# A nanobody against a Neisseria Arm DNA-binding domain

The surface covered by this nanobody consists of one face of a helix, the strands beside it and some neighboring loops. It mixes alanines, leucines and aromatic rings with polar and charged side chains, and it belongs to an Arm DNA-binding domain-containing protein from Neisseria.

Target sequence: MKLNERQIKNAIPSEKPFKLNDGKGLYLYINRNGGKLWRFDFSYNGKRKTLSIGKYPTVSLVEARQAAENARCLLVSPPYFYTTICI

Starting nanobody: QVQLQESGGGLVQAGGSLRLSCAVSGSGSHPIKIDWYRQAPGKQRELVASLLLNVIIRYADSVKGRFTITRDNAKNTVYLQMNSLKPEDTAVYYCHADAVDLYADDYEKDYWGQGTQVTVSS

All structures and outcomes here come from computation, and none has been measured in an experiment. Numbering is sequential along each chain, with no antibody scheme applied. Each variant is made from, and compared with, the best design so far, called the template.

## CDR1 and its neighboring loops

Do H30I and I56F together leave binding unchanged? No, predicted binding falls sharply. In the template, H30 of CDR1 rests against target L74, S77 and P79 and hydrogen bonds to the S77 backbone, while I56 of CDR2 fits against target V59, E63 and A67. Isoleucine cannot supply that side-chain hydrogen bond, and phenylalanine may be too bulky. The variant cannot be placed reliably on the target, however, so either mutation could be responsible.

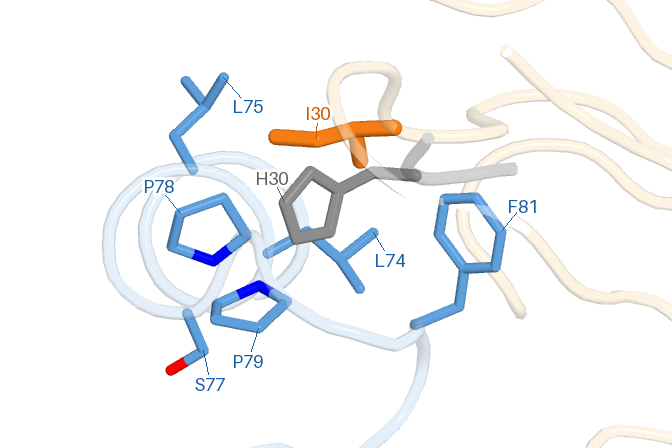
H30I is shown near target L74, S77 and P79, with the old side chain gray, the new one orange and target residues blue. These views use one predicted model apiece and draw its polar contacts as dashes; the discussion ignores those that don't recur across predictions.

Is S27Y affinity-enhancing, affinity-reducing or neutral? It is predicted to be neutral, and the template stays. S27 in CDR1 only grazes target P79 and Y80, whereas tyrosine lies against Y80. An extra aromatic contact at this edge seems to be worth little.

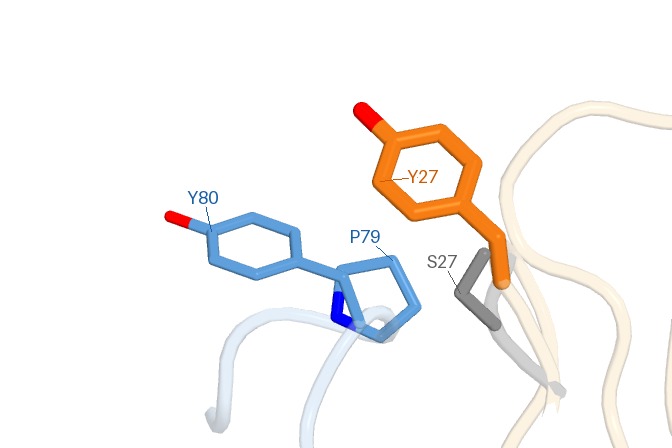
S27Y is shown beside target P79 and Y80.

Do S27M, H30M and L53I strengthen or weaken the complex? They greatly weaken the modelled complex. The template's L53, in CDR2, covers target A67 and A71 on the helix, and its backbone hydrogen bonds to target N70. No dependable binding arrangement emerges for the variant. Losing the H30 hydrogen bond or reshaping binder residue 53 could matter, but neither effect can be separated from that of S27M.

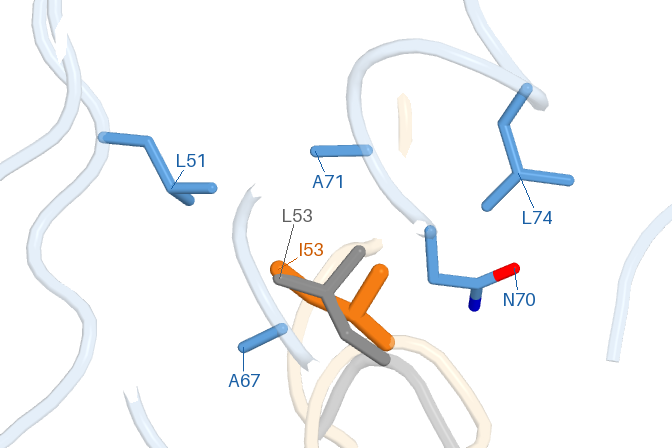
L53I is shown with target A67, N70 and A71.

Is the variant with I56R, Y103I and D106E a better binder than the template? No, it is predicted to be much poorer. In the template's CDR3, Y103 just brushes target Y44 and D106 has no lasting partner. The new contacts are unknown because the variant's placement is uncertain. I56R is a plausible culprit, since it puts a long, charged side chain where a compact one met target V59 and A67.

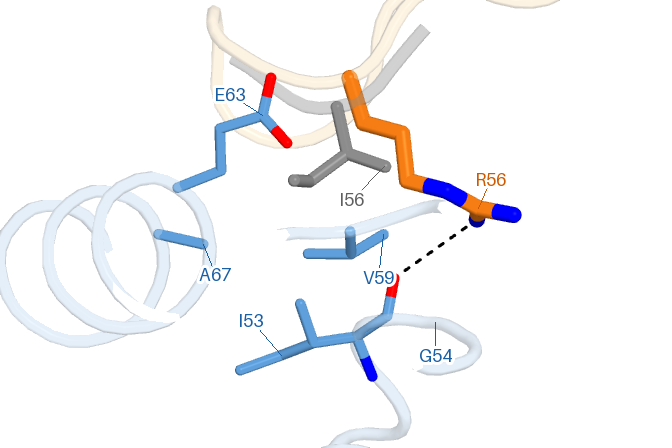
I56R is shown among target I53, V59, E63 and A67.

## CDR3 and the target strands

Do P31D, N54D and L102F disrupt association with the target? Yes, computed association is severely disrupted. In the template, P31 touches target Y82, N54 skims target N70, and L102 of CDR3 nestles against target Y44 and L75. The variant has no trustworthy docked structure. The added negative charges may be costly, or phenylalanine may overfill the space between strand and helix.

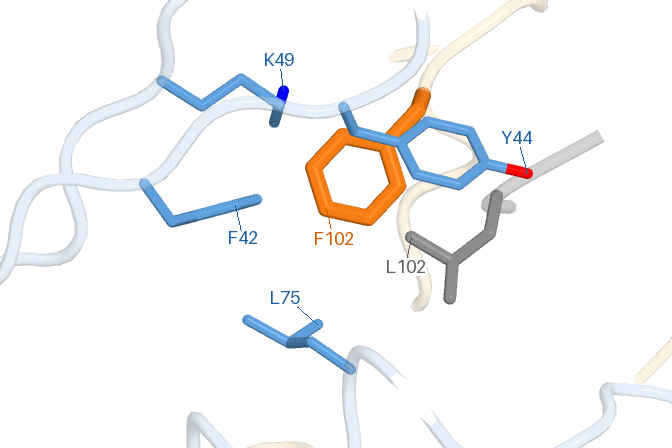
L102F is shown near target F42, Y44 and L75, with the variant laid onto the earlier design's pose.

Do G28S, Y103W and D106N leave binding unchanged? Yes, predicted binding is about the same, and they are not kept. Binder residue 28 loses its backbone hydrogen bond to target P79. W103 meets target Y44 as lightly as tyrosine did, and binder residue 106 still has no stable contact. The lost bond appears dispensable, at least in this combination.

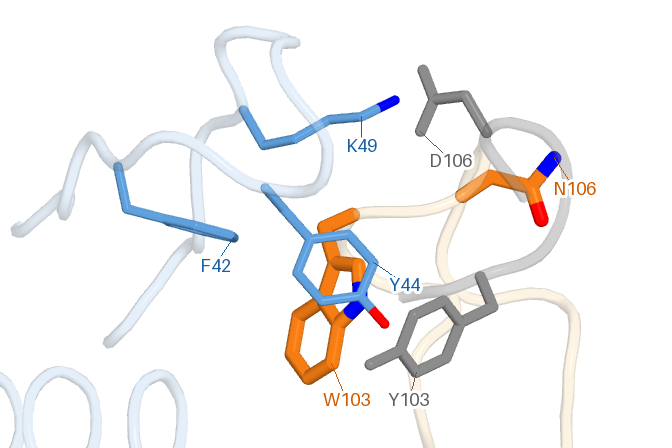
Y103W and D106N are shown near target F42, Y44 and K49, with the old binder laid onto the new pose.

Does Y107W count as affinity-enhancing, affinity-reducing or neutral? It is predicted to enhance affinity, and this variant becomes the template. Y107 in CDR3 has no consistent contact with the target, but tryptophan reaches F42, K49 and L51 on the target strands. Its larger ring system probably covers nonpolar surface that tyrosine misses, which can include the hydrocarbon stem of a lysine.

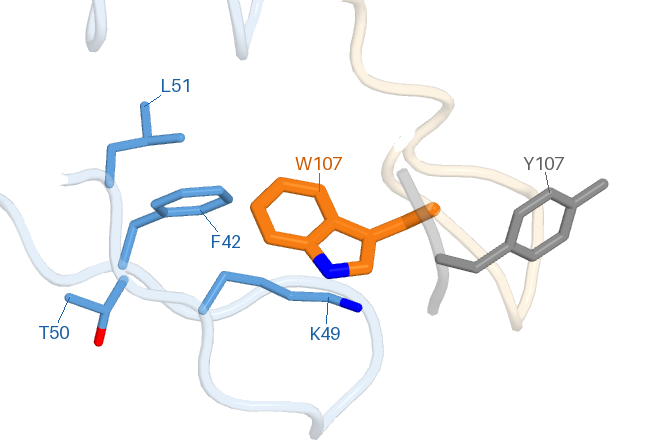
Y107W is shown with target F42, K49, T50 and L51.

## CDR2 between helix and strand

Does L53W strengthen or weaken the complex? It weakens the predicted complex. Tryptophan retains the contacts with target A67 and A71 and the backbone hydrogen bond to N70, and it now also presses on target L51, I53 and N70. Binder S27 gains contact with target Y80 too. These additions do not explain the decline, though leucine may simply fit the surface over the alanines more comfortably.

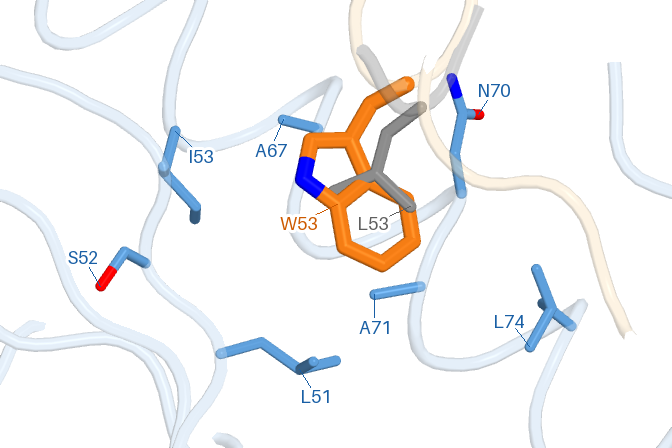
L53W is shown among target L51, I53, A67, N70 and A71.

Do L52F and L53I make a better binder than the template? No, the variant is expected to be poorer. F52 still meets target I53, and the new isoleucine keeps the helix contacts and backbone hydrogen bond while adding contact with target N70. Elsewhere, H30 loses the contact and hydrogen bond it has with target L74 in this template, and W107 parts from target L51. Reshaping CDR2 may therefore disturb how the other loops sit.

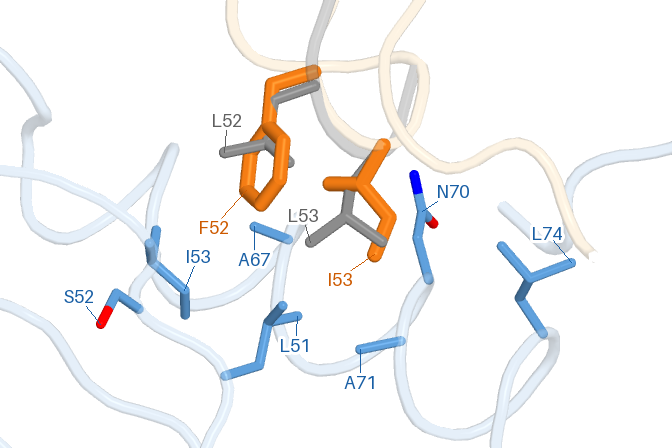
L52F and L53I are shown with target I53, A67, N70 and A71.

## The rims under CDR2 and CDR3

Do L52M, Y103D and W107Y disrupt association? No, modelled association is essentially unaffected, and the template is retained. M52 touches target I53 as leucine did. Y103 lies against target Y44 in this template, and aspartate adds a hydrogen bond to that contact. Back as tyrosine, binder residue 107 holds target K49 but gives up F42 and L51.

Meanwhile, I56 gains target A67, and H30 loses its hydrogen bond to target L74 and its contact with P79. Since tryptophan helped on its own, L52M, Y103D or both may be making up for its removal.

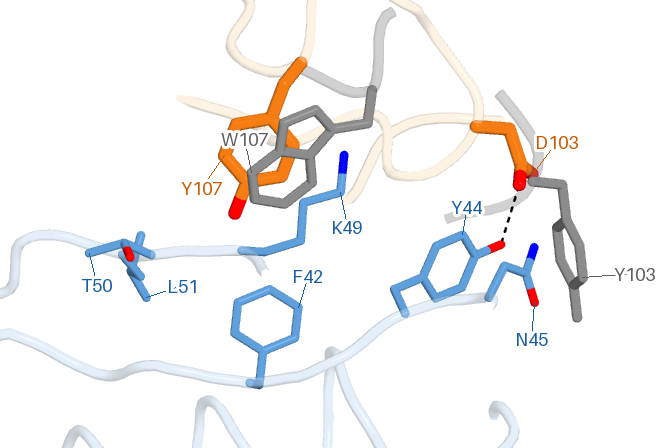
W107Y and Y103D are shown with target F42, Y44, K49 and L51.

Is the pairing of R58K and D105G affinity-enhancing, affinity-reducing or neutral? It is computed to reduce affinity. R58 of CDR2 leans on target T58, a contact lysine does not sustain. D105 of CDR3 forms a salt bridge with target K47, while glycine merely grazes target Y44. Contacts of L102 with target F42 and Y103 with target Y44 also go, although others form. Either mutation could account for the loss, and glycine may loosen the loop as well.

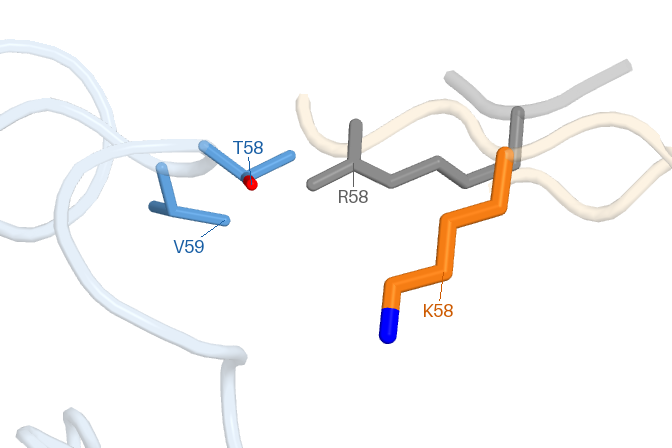
R58K is shown beside target T58 and V59.

Do G26D, R58H and Y103P leave binding unchanged? No, predicted binding goes down. Histidine, like lysine, fails to hold target T58, and proline keeps little of tyrosine's contact with target Y44. Binder residue 26 trades a faint contact with target Y80 for one with T83. The nanobody shifts, and L102 again leaves target F42. Gains such as a salt bridge from D105 to target K49 apparently do not compensate.

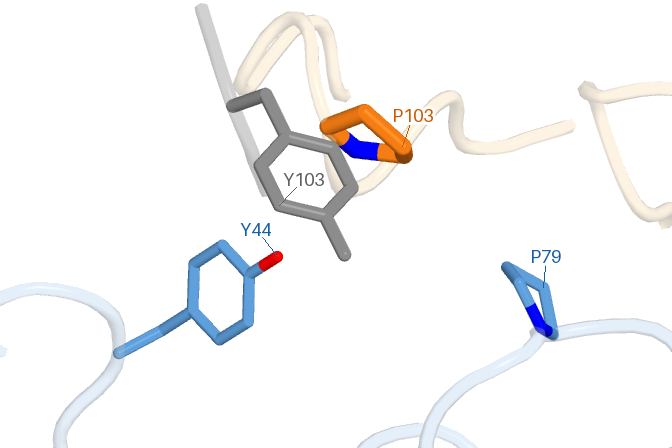
Y103P is shown with target Y44 and P79.

## The central strand, the helix and the CDR1 edge

Do S29Q, L52M and D98F strengthen or weaken the complex? They strengthen the modelled complex, and all three join W107 in the template. Q29 remains barely in reach of target P79, M52 keeps target I53, and F98 lightly touches target L51 where aspartate had no partner.

Elsewhere, I32 takes over target L51 from W107, while binder L53 and I56 gain contact with target N70 and A67, respectively. Flexible methionine, or the removal of a charge near a nonpolar strand, might let the loops settle better, but no single mutation can be credited.

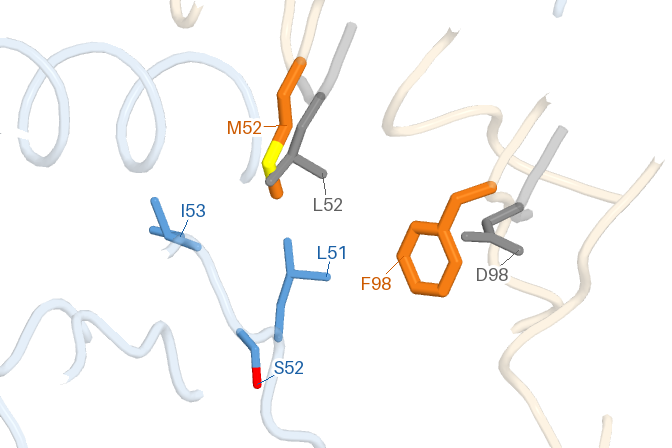
L52M and D98F are shown with target L51, S52 and I53.

Is the P31I variant a better binder than the template? No, they are on par in the prediction, so proline stays. P31 in CDR1 now only skims target L74, whereas isoleucine rests on target F81. As with S27Y, added contact with this aromatic stretch brings no evident benefit.

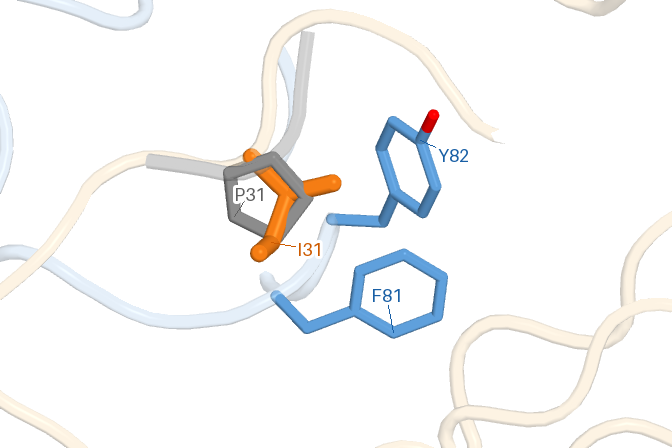
P31I is shown beside target F81 and Y82.

Does V55Y disrupt association with the target? Yes, it is predicted to disrupt it severely. V55 in CDR2 sits against Q66 and A67 on the target helix. Tyrosine meets target E63 and Q66 but leaves A67. Binder L53 also loses its close fit against target N70, although H30 gains a hydrogen bond to the target S77 backbone. The ring is probably too large for a spot where valine can approach the helix closely.

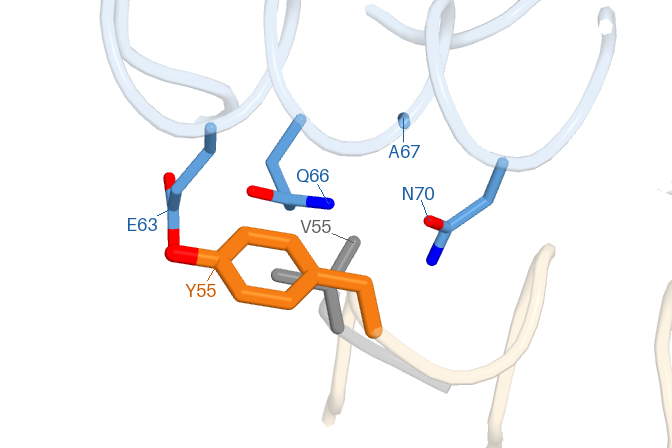
V55Y is shown with target E63, Q66, A67 and N70.

Does P31E leave binding unchanged? Yes, computed binding is about the same, and the template stands. Glutamate, like proline, makes only glancing contact with target L74. This position accepts both a nonpolar and a charged replacement, which suggests that it contributes little.

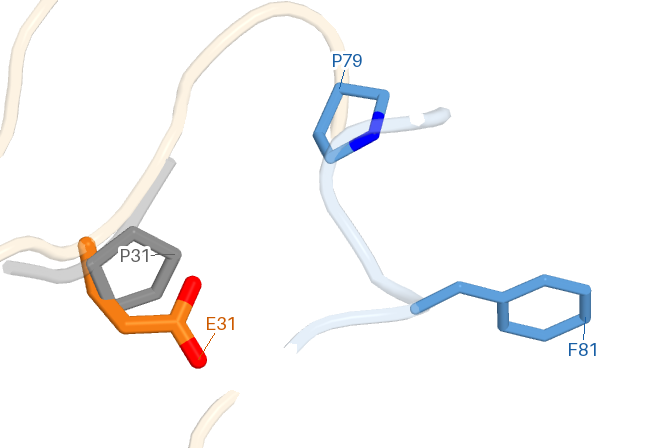
P31E is shown near target P79 and F81.

Are G26R, L53Y and N54R together affinity-enhancing, affinity-reducing or neutral? They are predicted to reduce affinity greatly. R26 gains contact and a hydrogen bond with target Y82 where glycine had none, and R54 reaches target L74 where asparagine brushed N70. Y53 stays over the helix alanines and extends to target L51, S52 and I53, hydrogen bonding to the S52 backbone.

W107 regains target L51, but I32 loses it, and H30 comes away from target L74 and P79. The larger side chains may displace more useful contacts. That would agree with L53W, though tyrosine is not tested alone.

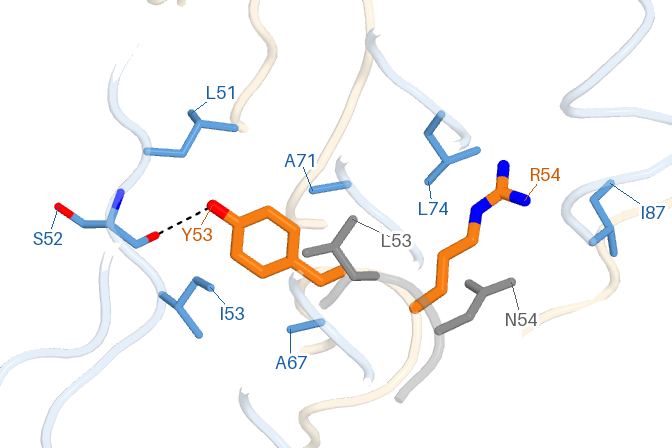
L53Y and N54R are shown with target L51, S52, I53, A67, A71 and L74.

## CDR3 at target Y44

Do Y103D and D110H strengthen or weaken the complex? They strengthen the predicted complex, and both are kept. D103 touches and hydrogen bonds to target Y44, just as Y103 does in this template, and binder residue 110 has no persistent target contact in either form. Elsewhere, L102 gains a backbone hydrogen bond to target K49, I32 gains target L75, and H30 loses target P79. The smaller aspartate may let CDR3 sit closer, but an indirect effect of D110H is also possible.

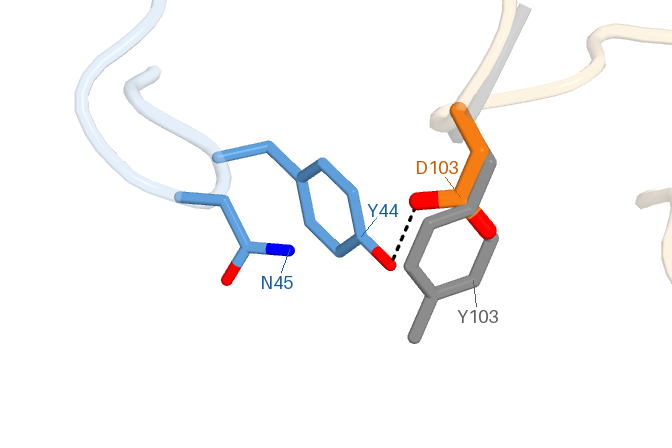
Y103D is shown beside target Y44 and N45.

## The whole interface

The best design overall carries S29Q, L52M, D98F, Y103D, Y107W and D110H. It is predicted to bind far better than the starting nanobody, and its interface is modelled with confidence.

Final sequence: QVQLQESGGGLVQAGGSLRLSCAVSGSGQHPIKIDWYRQAPGKQRELVASLMLNVIIRYADSVKGRFTITRDNAKNTVYLQMNSLKPEDTAVYYCHAFAVDLDADDWEKHYWGQGTQVTVSS

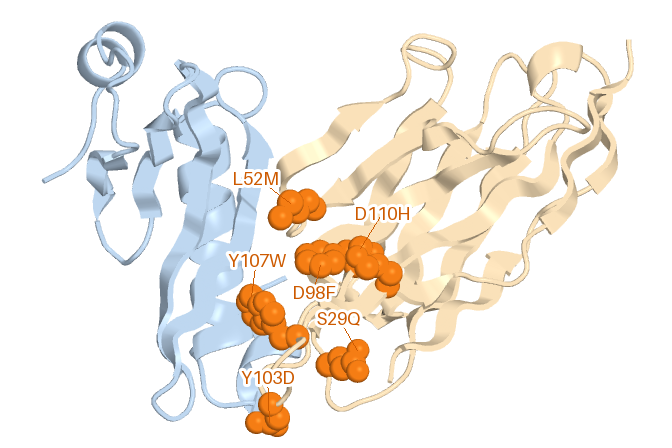
The final complex is shown with the target pale blue, the binder pale orange and side chains that differ from the start as orange spheres.

On the target helix, the predictions favor modest aliphatic side chains, with binder L53, V55 and I56 gathered around target A67. Binder M52 covers target I53 on the adjacent strand. In CDR1, H30 meets target L74 and L75, and nonpolar I32 bridges target L51 and L75.

On the target strands, they favor a large aromatic at binder position 107, where tryptophan gives the only gain traced to a single mutation. Binder L102 fits among target F42, Y44 and L75. Polar partners line the rims: binder D103 with target Y44, binder D105 with target K47, and binder R58 with target T58 and, through a salt bridge, E63.

The predictions argue against bulky aromatics at binder positions 53 and 55. They also discourage replacing binder H30, I56, R58, L102 or D105, although that evidence comes only from combined mutations. Extra contact from binder positions 27 and 31 earns little. The favored design keeps CDR2 compact against the helix and spreads the CDR3 tryptophan over the strands.